Scientist: The target is an HdeA/HdeB family protein from Gemmobacter: MRQILRATATLAAILLSVGPAAAAPSGAEICKKMIREGRANGMDQRKCLCAHRLAEATLDDDITALLFDSWYRGVNNMSAIERLPNQSRVKKQIATMALTLETRCK

The starting binder is a nanobody: QWQLVESGGGLVQAGGSLRLSCTASGFTIGTYYVGWYRQTAGNEREWVAFITIGGGTEYADSVKGRFTISRDNAKNTVYLQMNSLKPEDTAVYYCATFDLFRLDEDSWGQGTPVTVSS

The predicted pose of the binder on its target:
Amino acid sequence: MRQILRATATLAAILLSVGPAAAAPSGAEICKKMIREGRANGMDQRKCLCAHRLAEATLDDDITALLFDSWYRGVNNMSAIERLPNQSRVKKQIATMALTLETRCK
Amino acid sequence: QWQLVESGGGLVQAGGSLRLSCTASGFTIGTYYVGWYRQTAGNEREWVAFITIGGGTEYADSVKGRFTISRDNAKNTVYLQMNSLKPEDTAVYYCATFDLFRLDEDSWGQGTPVTVSS
Repeated sequence: MRQILRATATLAAILLSVGPAAAAPSGAEICKKMIREGRANGMDQRKCLCAHRLAEATLDDDITALLFDSWYRGVNNMSAIERLPNQSRVKKQIATMALTLETRCK
Repeated sequence: QWQLVESGGGLVQAGGSLRLSCTASGFTIGTYYVGWYRQTAGNEREWVAFITIGGGTEYADSVKGRFTISRDNAKNTVYLQMNSLKPEDTAVYYCATFDLFRLDEDSWGQGTPVTVSS
């Protein structure tokens, strides 16, 4: 029971440490920050917004949460993405996004 | 210059095998996710196979059990071994890299044609 309560306290601490930024940053904010900080690999704002919309349309929310955090903060969430449940789903969605990005975000 | 070059395509009889190669120059392919895609005349490109940086693989249902994607980082190359080929596998095959932290569309090659005759 104490171990469960410690896990509960840990979850509460995690919830308290999640910033109250009520709304996640918009695609426009993410893309402006990536471009300003040199992480957009030469991509302009319009193309980055297209990629952001495609990610939302193609990837499940657990994947986009980690991906957009990586784009916004410049952190590498690859390990976390590779630990998400149902890796067949994750890989298929990433493969689909890669294809759609090439055809839709030129 | 950053390039991907596909090779190994050709004409093969149904039931035969081919090995496609995707060789990178100007960058290290082992730091990317890599996918194989194919396109038939008049249709959109479709995904075939995918390999992660860590070596995890996934396949489209239509090729599962017949195709194998693999990586040789010492040769800066990803392979697609295609066995038990069917006429429906006739297409131009493309490889592409994808980095979740870089949005780079110039990671596609010109493709290698595969024709499977009955």

Where does it sit?

Colleague: On a largely helical surface, where hydrophobic target residues such as Trp71, Met78 and Ile94 are accompanied by charged ones like Glu82 and Lys91. Numbering is sequential along each chain, not by an antibody scheme. All structures and binding changes here are computed, and none is confirmed by measurement.

Scientist: The first step is Tyr33His in CDR1. The tyrosine rests against target Met78 and Ile94 and hydrogen-bonds to Glu82. Should this swap be avoided?

Colleague: Yes, predicted binding drops sharply, so the start remains our baseline. The variant can't be placed reliably; histidine may be too short and polar to fill both roles.

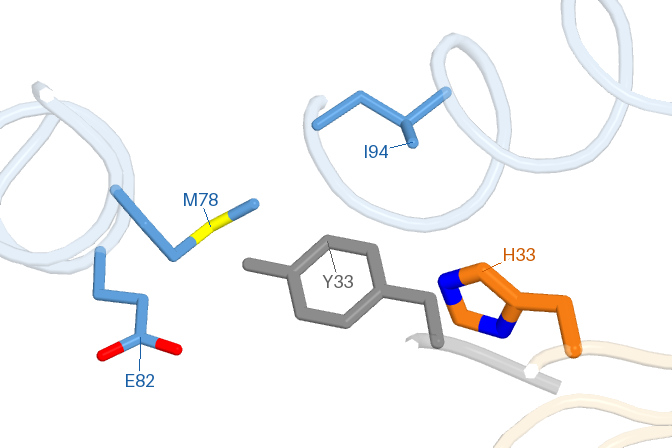
Tyr33His near target Met78, Glu82 and Ile94, with the old side chain gray, the new one orange and target residues blue. Only one of the repeated predictions is pictured each time, with dashes for its possible hydrogen bonds; only those that persist from model to model count as bonds in the text.

Scientist: In CDR3, Phe101 lies against target Asn76, Asn77 and Met78. Does Phe101Tyr show enhanced affinity over the baseline?

Colleague: Yes, predicted affinity is enhanced, and this becomes the baseline. The ring contacts target Val75, Asn76 and Met78, and a hydrogen bond forms to Gly74's backbone. The added hydroxyl probably suits this loop's exposed backbone.

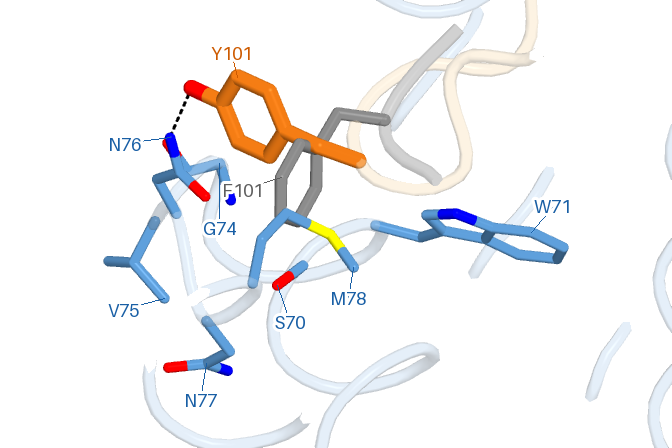
Phe101Tyr with target Gly74, Val75, Asn76 and Met78.

Scientist: Binder Thr57 grazes target Lys91, while binder Leu100 contacts Met78 and Ile94 and bonds through its backbone to Trp71. Does Thr57Ile/Leu100Phe weaken binding?

Colleague: No, modelled binding looks unaffected, and the baseline stays. Phenylalanine keeps those contacts and adds target Ala98, and binder Leu103 gains a backbone bond to target Arg39, without evident benefit.

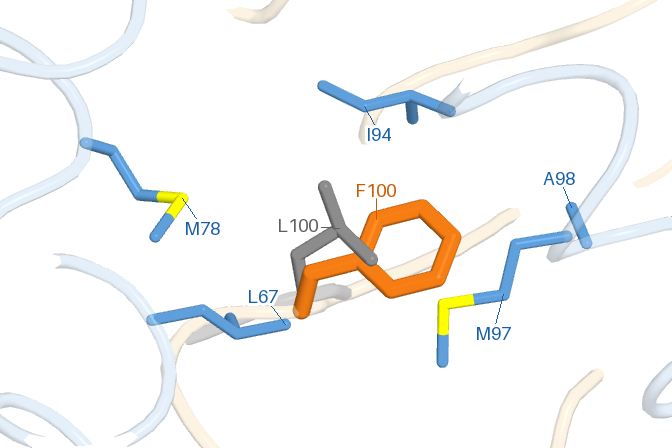
Leu100Phe with target Met78, Ile94 and Ala98.

Scientist: Binder Phe98 sits on target Ile94, Ala98 and Leu101. Is Phe98Met likely to strengthen binding?

Colleague: No, it's predicted to weaken it, so phenylalanine stays. Methionine trades target Leu101 for Ala95, and binder Glu58 leaves target Ser88 while gaining a salt bridge to Lys92. A rigid ring may brace this helix better than a flexible chain.

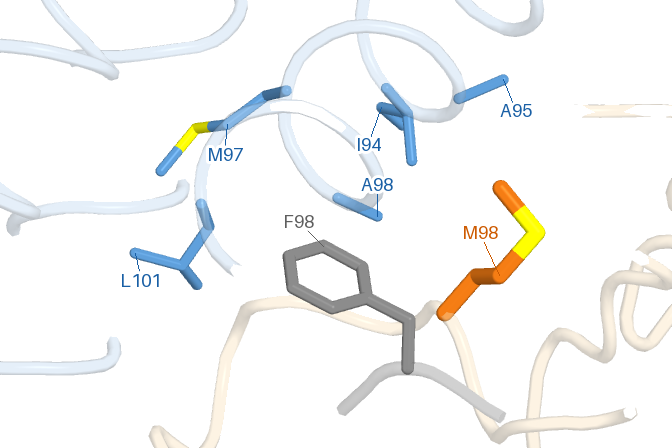
Phe98Met with target Ile94, Ala95, Ala98 and Leu101.

Scientist: Glu105 in CDR3 only brushes target Asn41 and Lys47. Should Glu105Tyr be avoided?

Colleague: No, it boosts predicted binding and joins the baseline. Tyrosine lies against target Met43, Leu101 and Glu102 and hydrogen-bonds to Cys105's backbone, probably covering surface that glutamate leaves unused. Binder Leu103 loses target Ala51 but bonds through its backbone to Asn41.

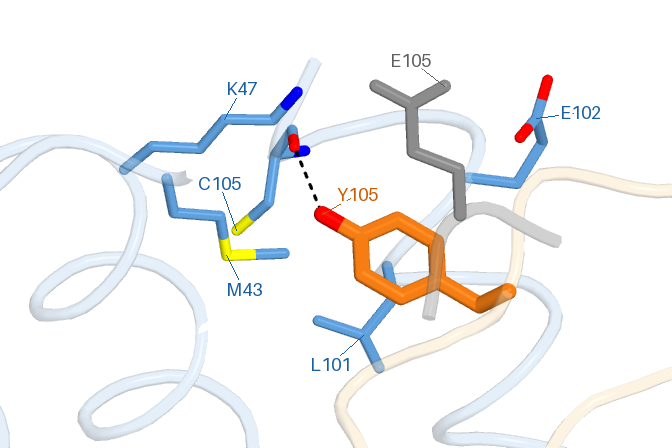
Glu105Tyr, with the old binder laid onto the new pose, near target Met43, Leu101, Glu102 and Cys105.

Scientist: Binder Arg102 skims target Arg39 and Asn41. Its neighbor Leu103, besides that Asn41 bond, nestles among target Met34, Met43 and Trp71. Does Arg102Ser/Leu103Phe enhance affinity?

Colleague: No, computed affinity is diminished, so neither is kept. Serine makes only glancing contacts. Phenylalanine adds target Cys48 and Ala51, but binder Tyr105 loses Met43 and Glu102. The ring may crowd it, though the swaps can't be judged separately.

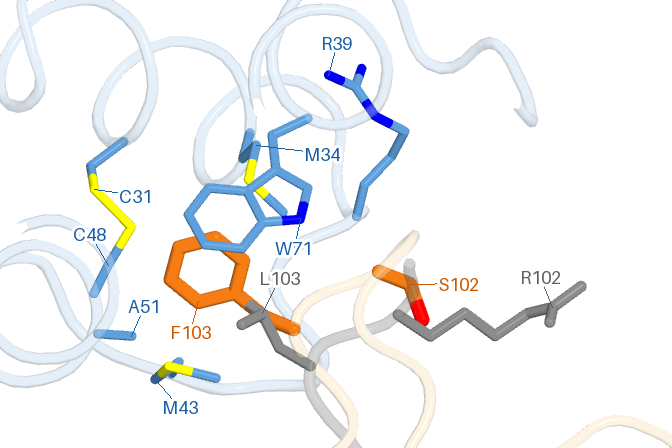
Arg102Ser/Leu103Phe with target Met34, Met43, Cys48, Ala51 and Trp71.

Scientist: Does Leu103Ser, at that same patch of target Met34, Met43 and Trp71, weaken binding?

Colleague: Yes, the predicted loss is large, and leucine stays. Serine hardly reaches the patch, and binder Leu100, Tyr101 and Tyr105 also lose contacts. Leucine seems to be a hydrophobic anchor for CDR3.

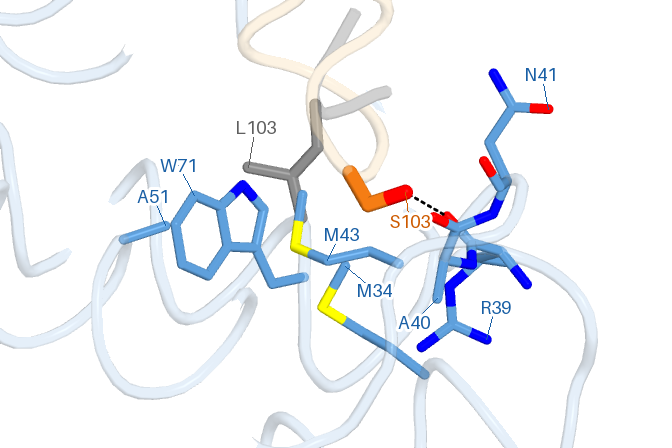
Leu103Ser with target Met34, Met43 and Trp71.

Scientist: Gly56 in CDR2 scarcely meets target Lys91, and Asp106 in CDR3 has no lasting contact. Is Gly56Ser/Asp106Arg likely to strengthen binding?

Colleague: Yes, that's the prediction, and both enter the baseline. Target Lys91 gains hydrogen bonds with binder Ser56 and Thr57's backbone, plus a salt bridge with Glu58. Binder Tyr101's backbone bonds to target Trp71, while binder Tyr105 loses its Cys105 bond. The lysine network is a plausible cause, but Arg106, despite lacking steady contact, may contribute.

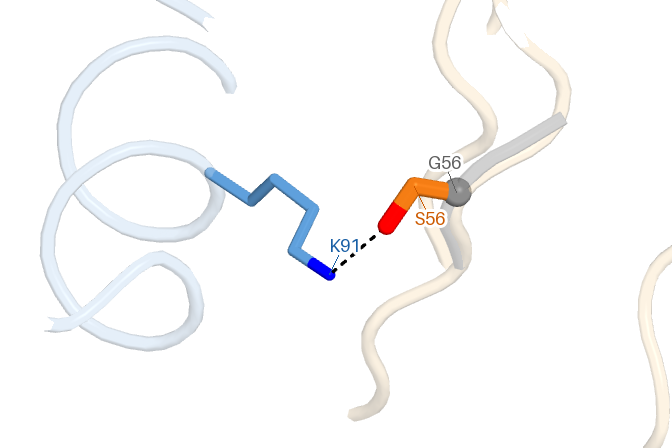
Gly56Ser with target Lys91.

Scientist: Gly54 in CDR2 lightly touches target Glu82. Should Gly54Ser be avoided?

Colleague: Not necessarily; it's predicted to be neutral, and isn't carried forward. Serine hydrogen-bonds to Glu82, but binder Tyr33 loses its packing there, perhaps offsetting the gain.

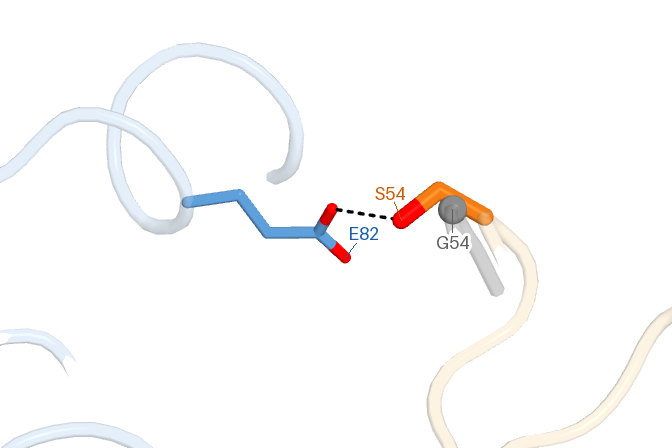
Gly54Ser with target Glu82.

Scientist: Pair that with a swap at Gly30 in CDR1, which has no stable target contact. Does Gly30Ser/Gly54Ser show enhanced affinity?

Colleague: No, computed affinity is comparable, so the baseline holds. Ser30 finds no partner, and Ser54 again bonds to target Glu82. That bond may merely replace one with water.

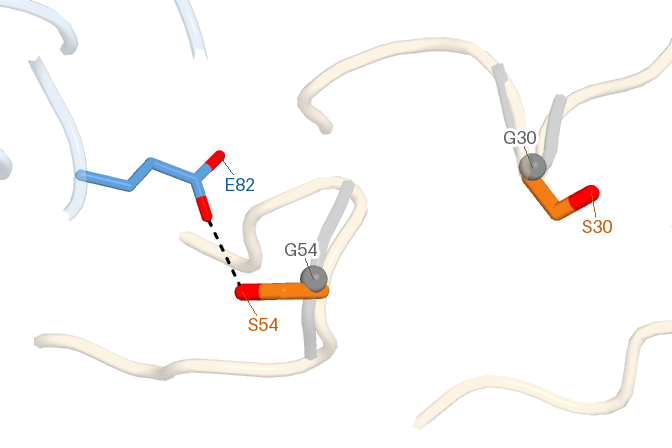
Gly30Ser/Gly54Ser with target Glu82.

Scientist: Neither Thr31 nor Tyr32 in CDR1 steadily engages the target. Does Thr31Gly/Tyr32His weaken binding?

Colleague: Yes, it's predicted to, and the pair is dropped. The new residues don't engage either, yet binder Arg45 loses target Leu99, and binder Tyr101 loses its Trp71 bond. The effect looks indirect, perhaps through loop shape.

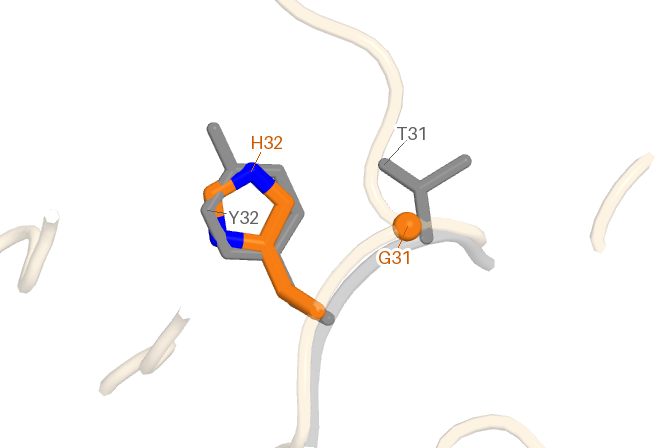
Thr31Gly/Tyr32His, with no target residue close enough to draw.

Scientist: Is Thr31Gly/Gly54Ser likely to strengthen binding? It replaces that unengaged threonine and the glycine beside target Glu82.

Colleague: No, it's expected to be neutral, leaving the baseline unchanged. Gly31 has no steady contact, and Ser54's bond to Glu82 again brings no clear gain.

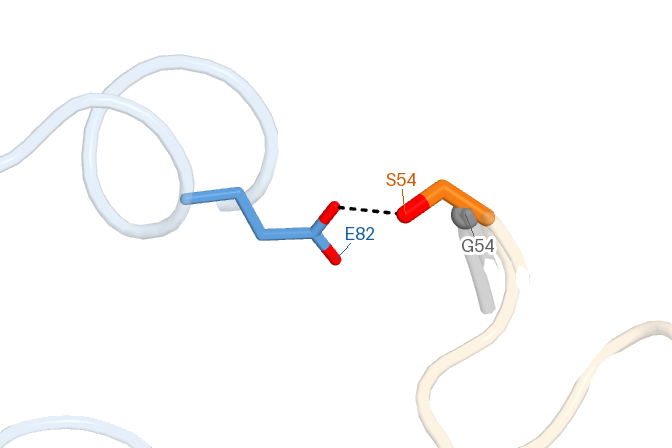
Gly54Ser beside target Glu82.

Scientist: Binder Thr52 leans on target Lys91. Binder Tyr101 covers target Ser70, Gly74, Val75, Asn76 and Met78, bonding to Trp71 and Gly74. Should Thr52Ser/Tyr101Trp be avoided?

Colleague: Yes, modelled binding drops, so both are discarded. Tryptophan covers the same residues but trades the Gly74 bond for one to Asn76. Serine hardly reaches Lys91, which also loses its links to binder Thr57 and Glu58. Either swap could be responsible.

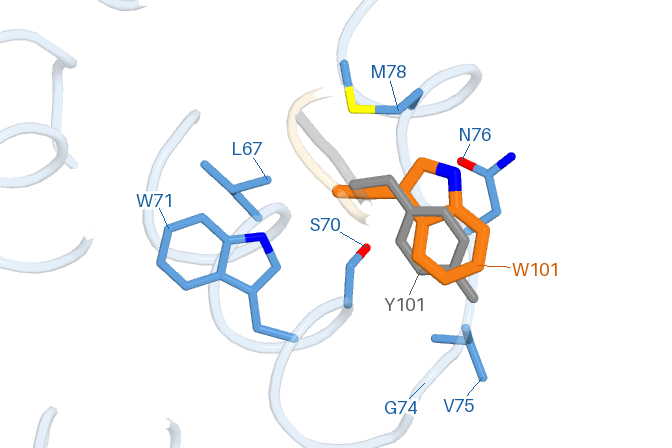
Tyr101Trp with target Trp71, Gly74, Asn76 and Met78.

Scientist: Ile29 and Val34 in CDR1 lack persistent target contacts. Does Ile29Phe/Val34Asn weaken binding?

Colleague: No, predicted binding looks unaffected, and the baseline stands. Neither replacement engages the target. Binder Ile53 gains contact with target Met78, and its backbone and Gly54's bond to Glu82, with no apparent payoff.

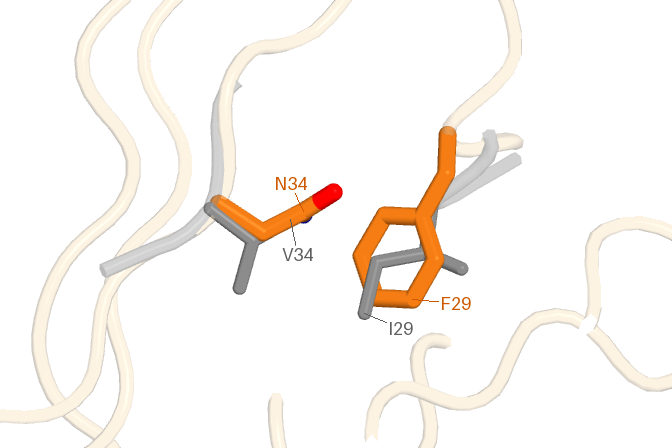
Ile29Phe/Val34Asn, with no target residue close enough to draw.

Scientist: Binder Thr28 also has no regular target partner. Is Thr28Lys likely to strengthen binding?

Colleague: No, it's computed to be neutral and isn't adopted. Lysine finds no partner either, so its charge probably matters little.

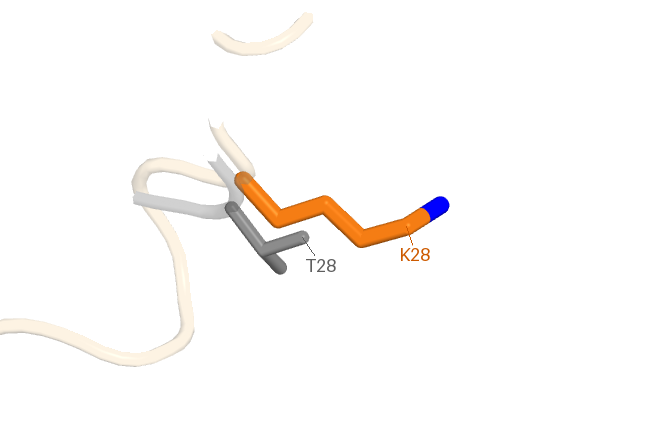
Thr28Lys, with no target residue nearby.

Scientist: Should Thr31Gly alone be avoided? The threonine has no lasting target contact.

Colleague: Not necessarily; the prediction is neutral, and the baseline stays. Glycine is similarly unengaged. This points to Tyr32His, alone or in combination, as the source of the earlier loss.

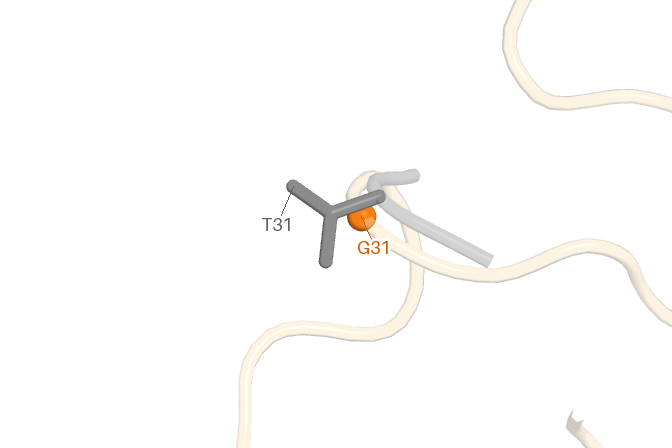
Thr31Gly, with no target residue nearby.

Scientist: Does Gly30Ser/Thr31Gly, changing both of those unengaged CDR1 neighbors, enhance affinity over the baseline?

Colleague: No, predicted affinity is comparable, and neither is kept. Both probably remain too far from the target to matter.

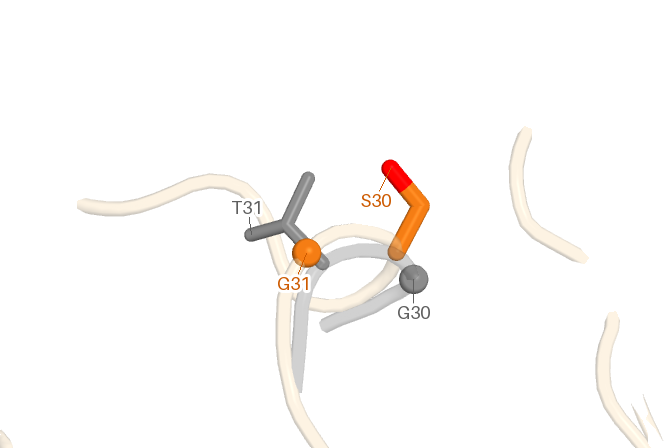
Gly30Ser/Thr31Gly, with no target residue nearby.

Scientist: Which design is best overall?

Colleague: The one carrying Gly56Ser/Phe101Tyr/Glu105Tyr/Asp106Arg. Its interface is confidently modelled, and it's predicted to bind far better than the start: QWQLVESGGGLVQAGGSLRLSCTASGFTIGTYYVGWYRQTAGNEREWVAFITIGGSTEYADSVKGRFTISRDNAKNTVYLQMNSLKPEDTAVYYCATFDLYRLDYRSWGQGTPVTVSS

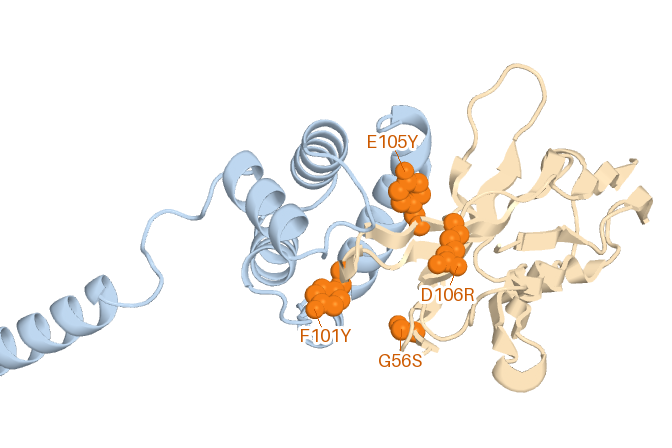
The final complex, with the target pale blue, the binder pale orange and side chains that differ from the start as orange spheres.

Scientist: So what does this target want from a binder?

Colleague: The predictions favor a hydrophobic CDR3, with Leu103 against target Met34, Met43 and Trp71, and Phe98 over target Ala98. They favor tyrosines where nonpolar and polar surfaces meet: binder Tyr33 by target Met78 and Glu82, binder Tyr101 along the Gly74 loop, and binder Tyr105 by Met43 and Leu101. Around target Lys91, they appear to favor polar and acidic partners, namely binder Thr52, Ser56 and Glu58, though that evidence comes from paired swaps.

They argue most strongly against histidine at binder position 33 and a small polar residue like serine at 103. They also disfavor Phe98Met, Arg102Ser/Leu103Phe, Thr52Ser/Tyr101Trp and Thr31Gly/Tyr32His. The swaps at binder positions 28 to 31 and the extra hydrogen bond from Ser54 offer no predicted gain.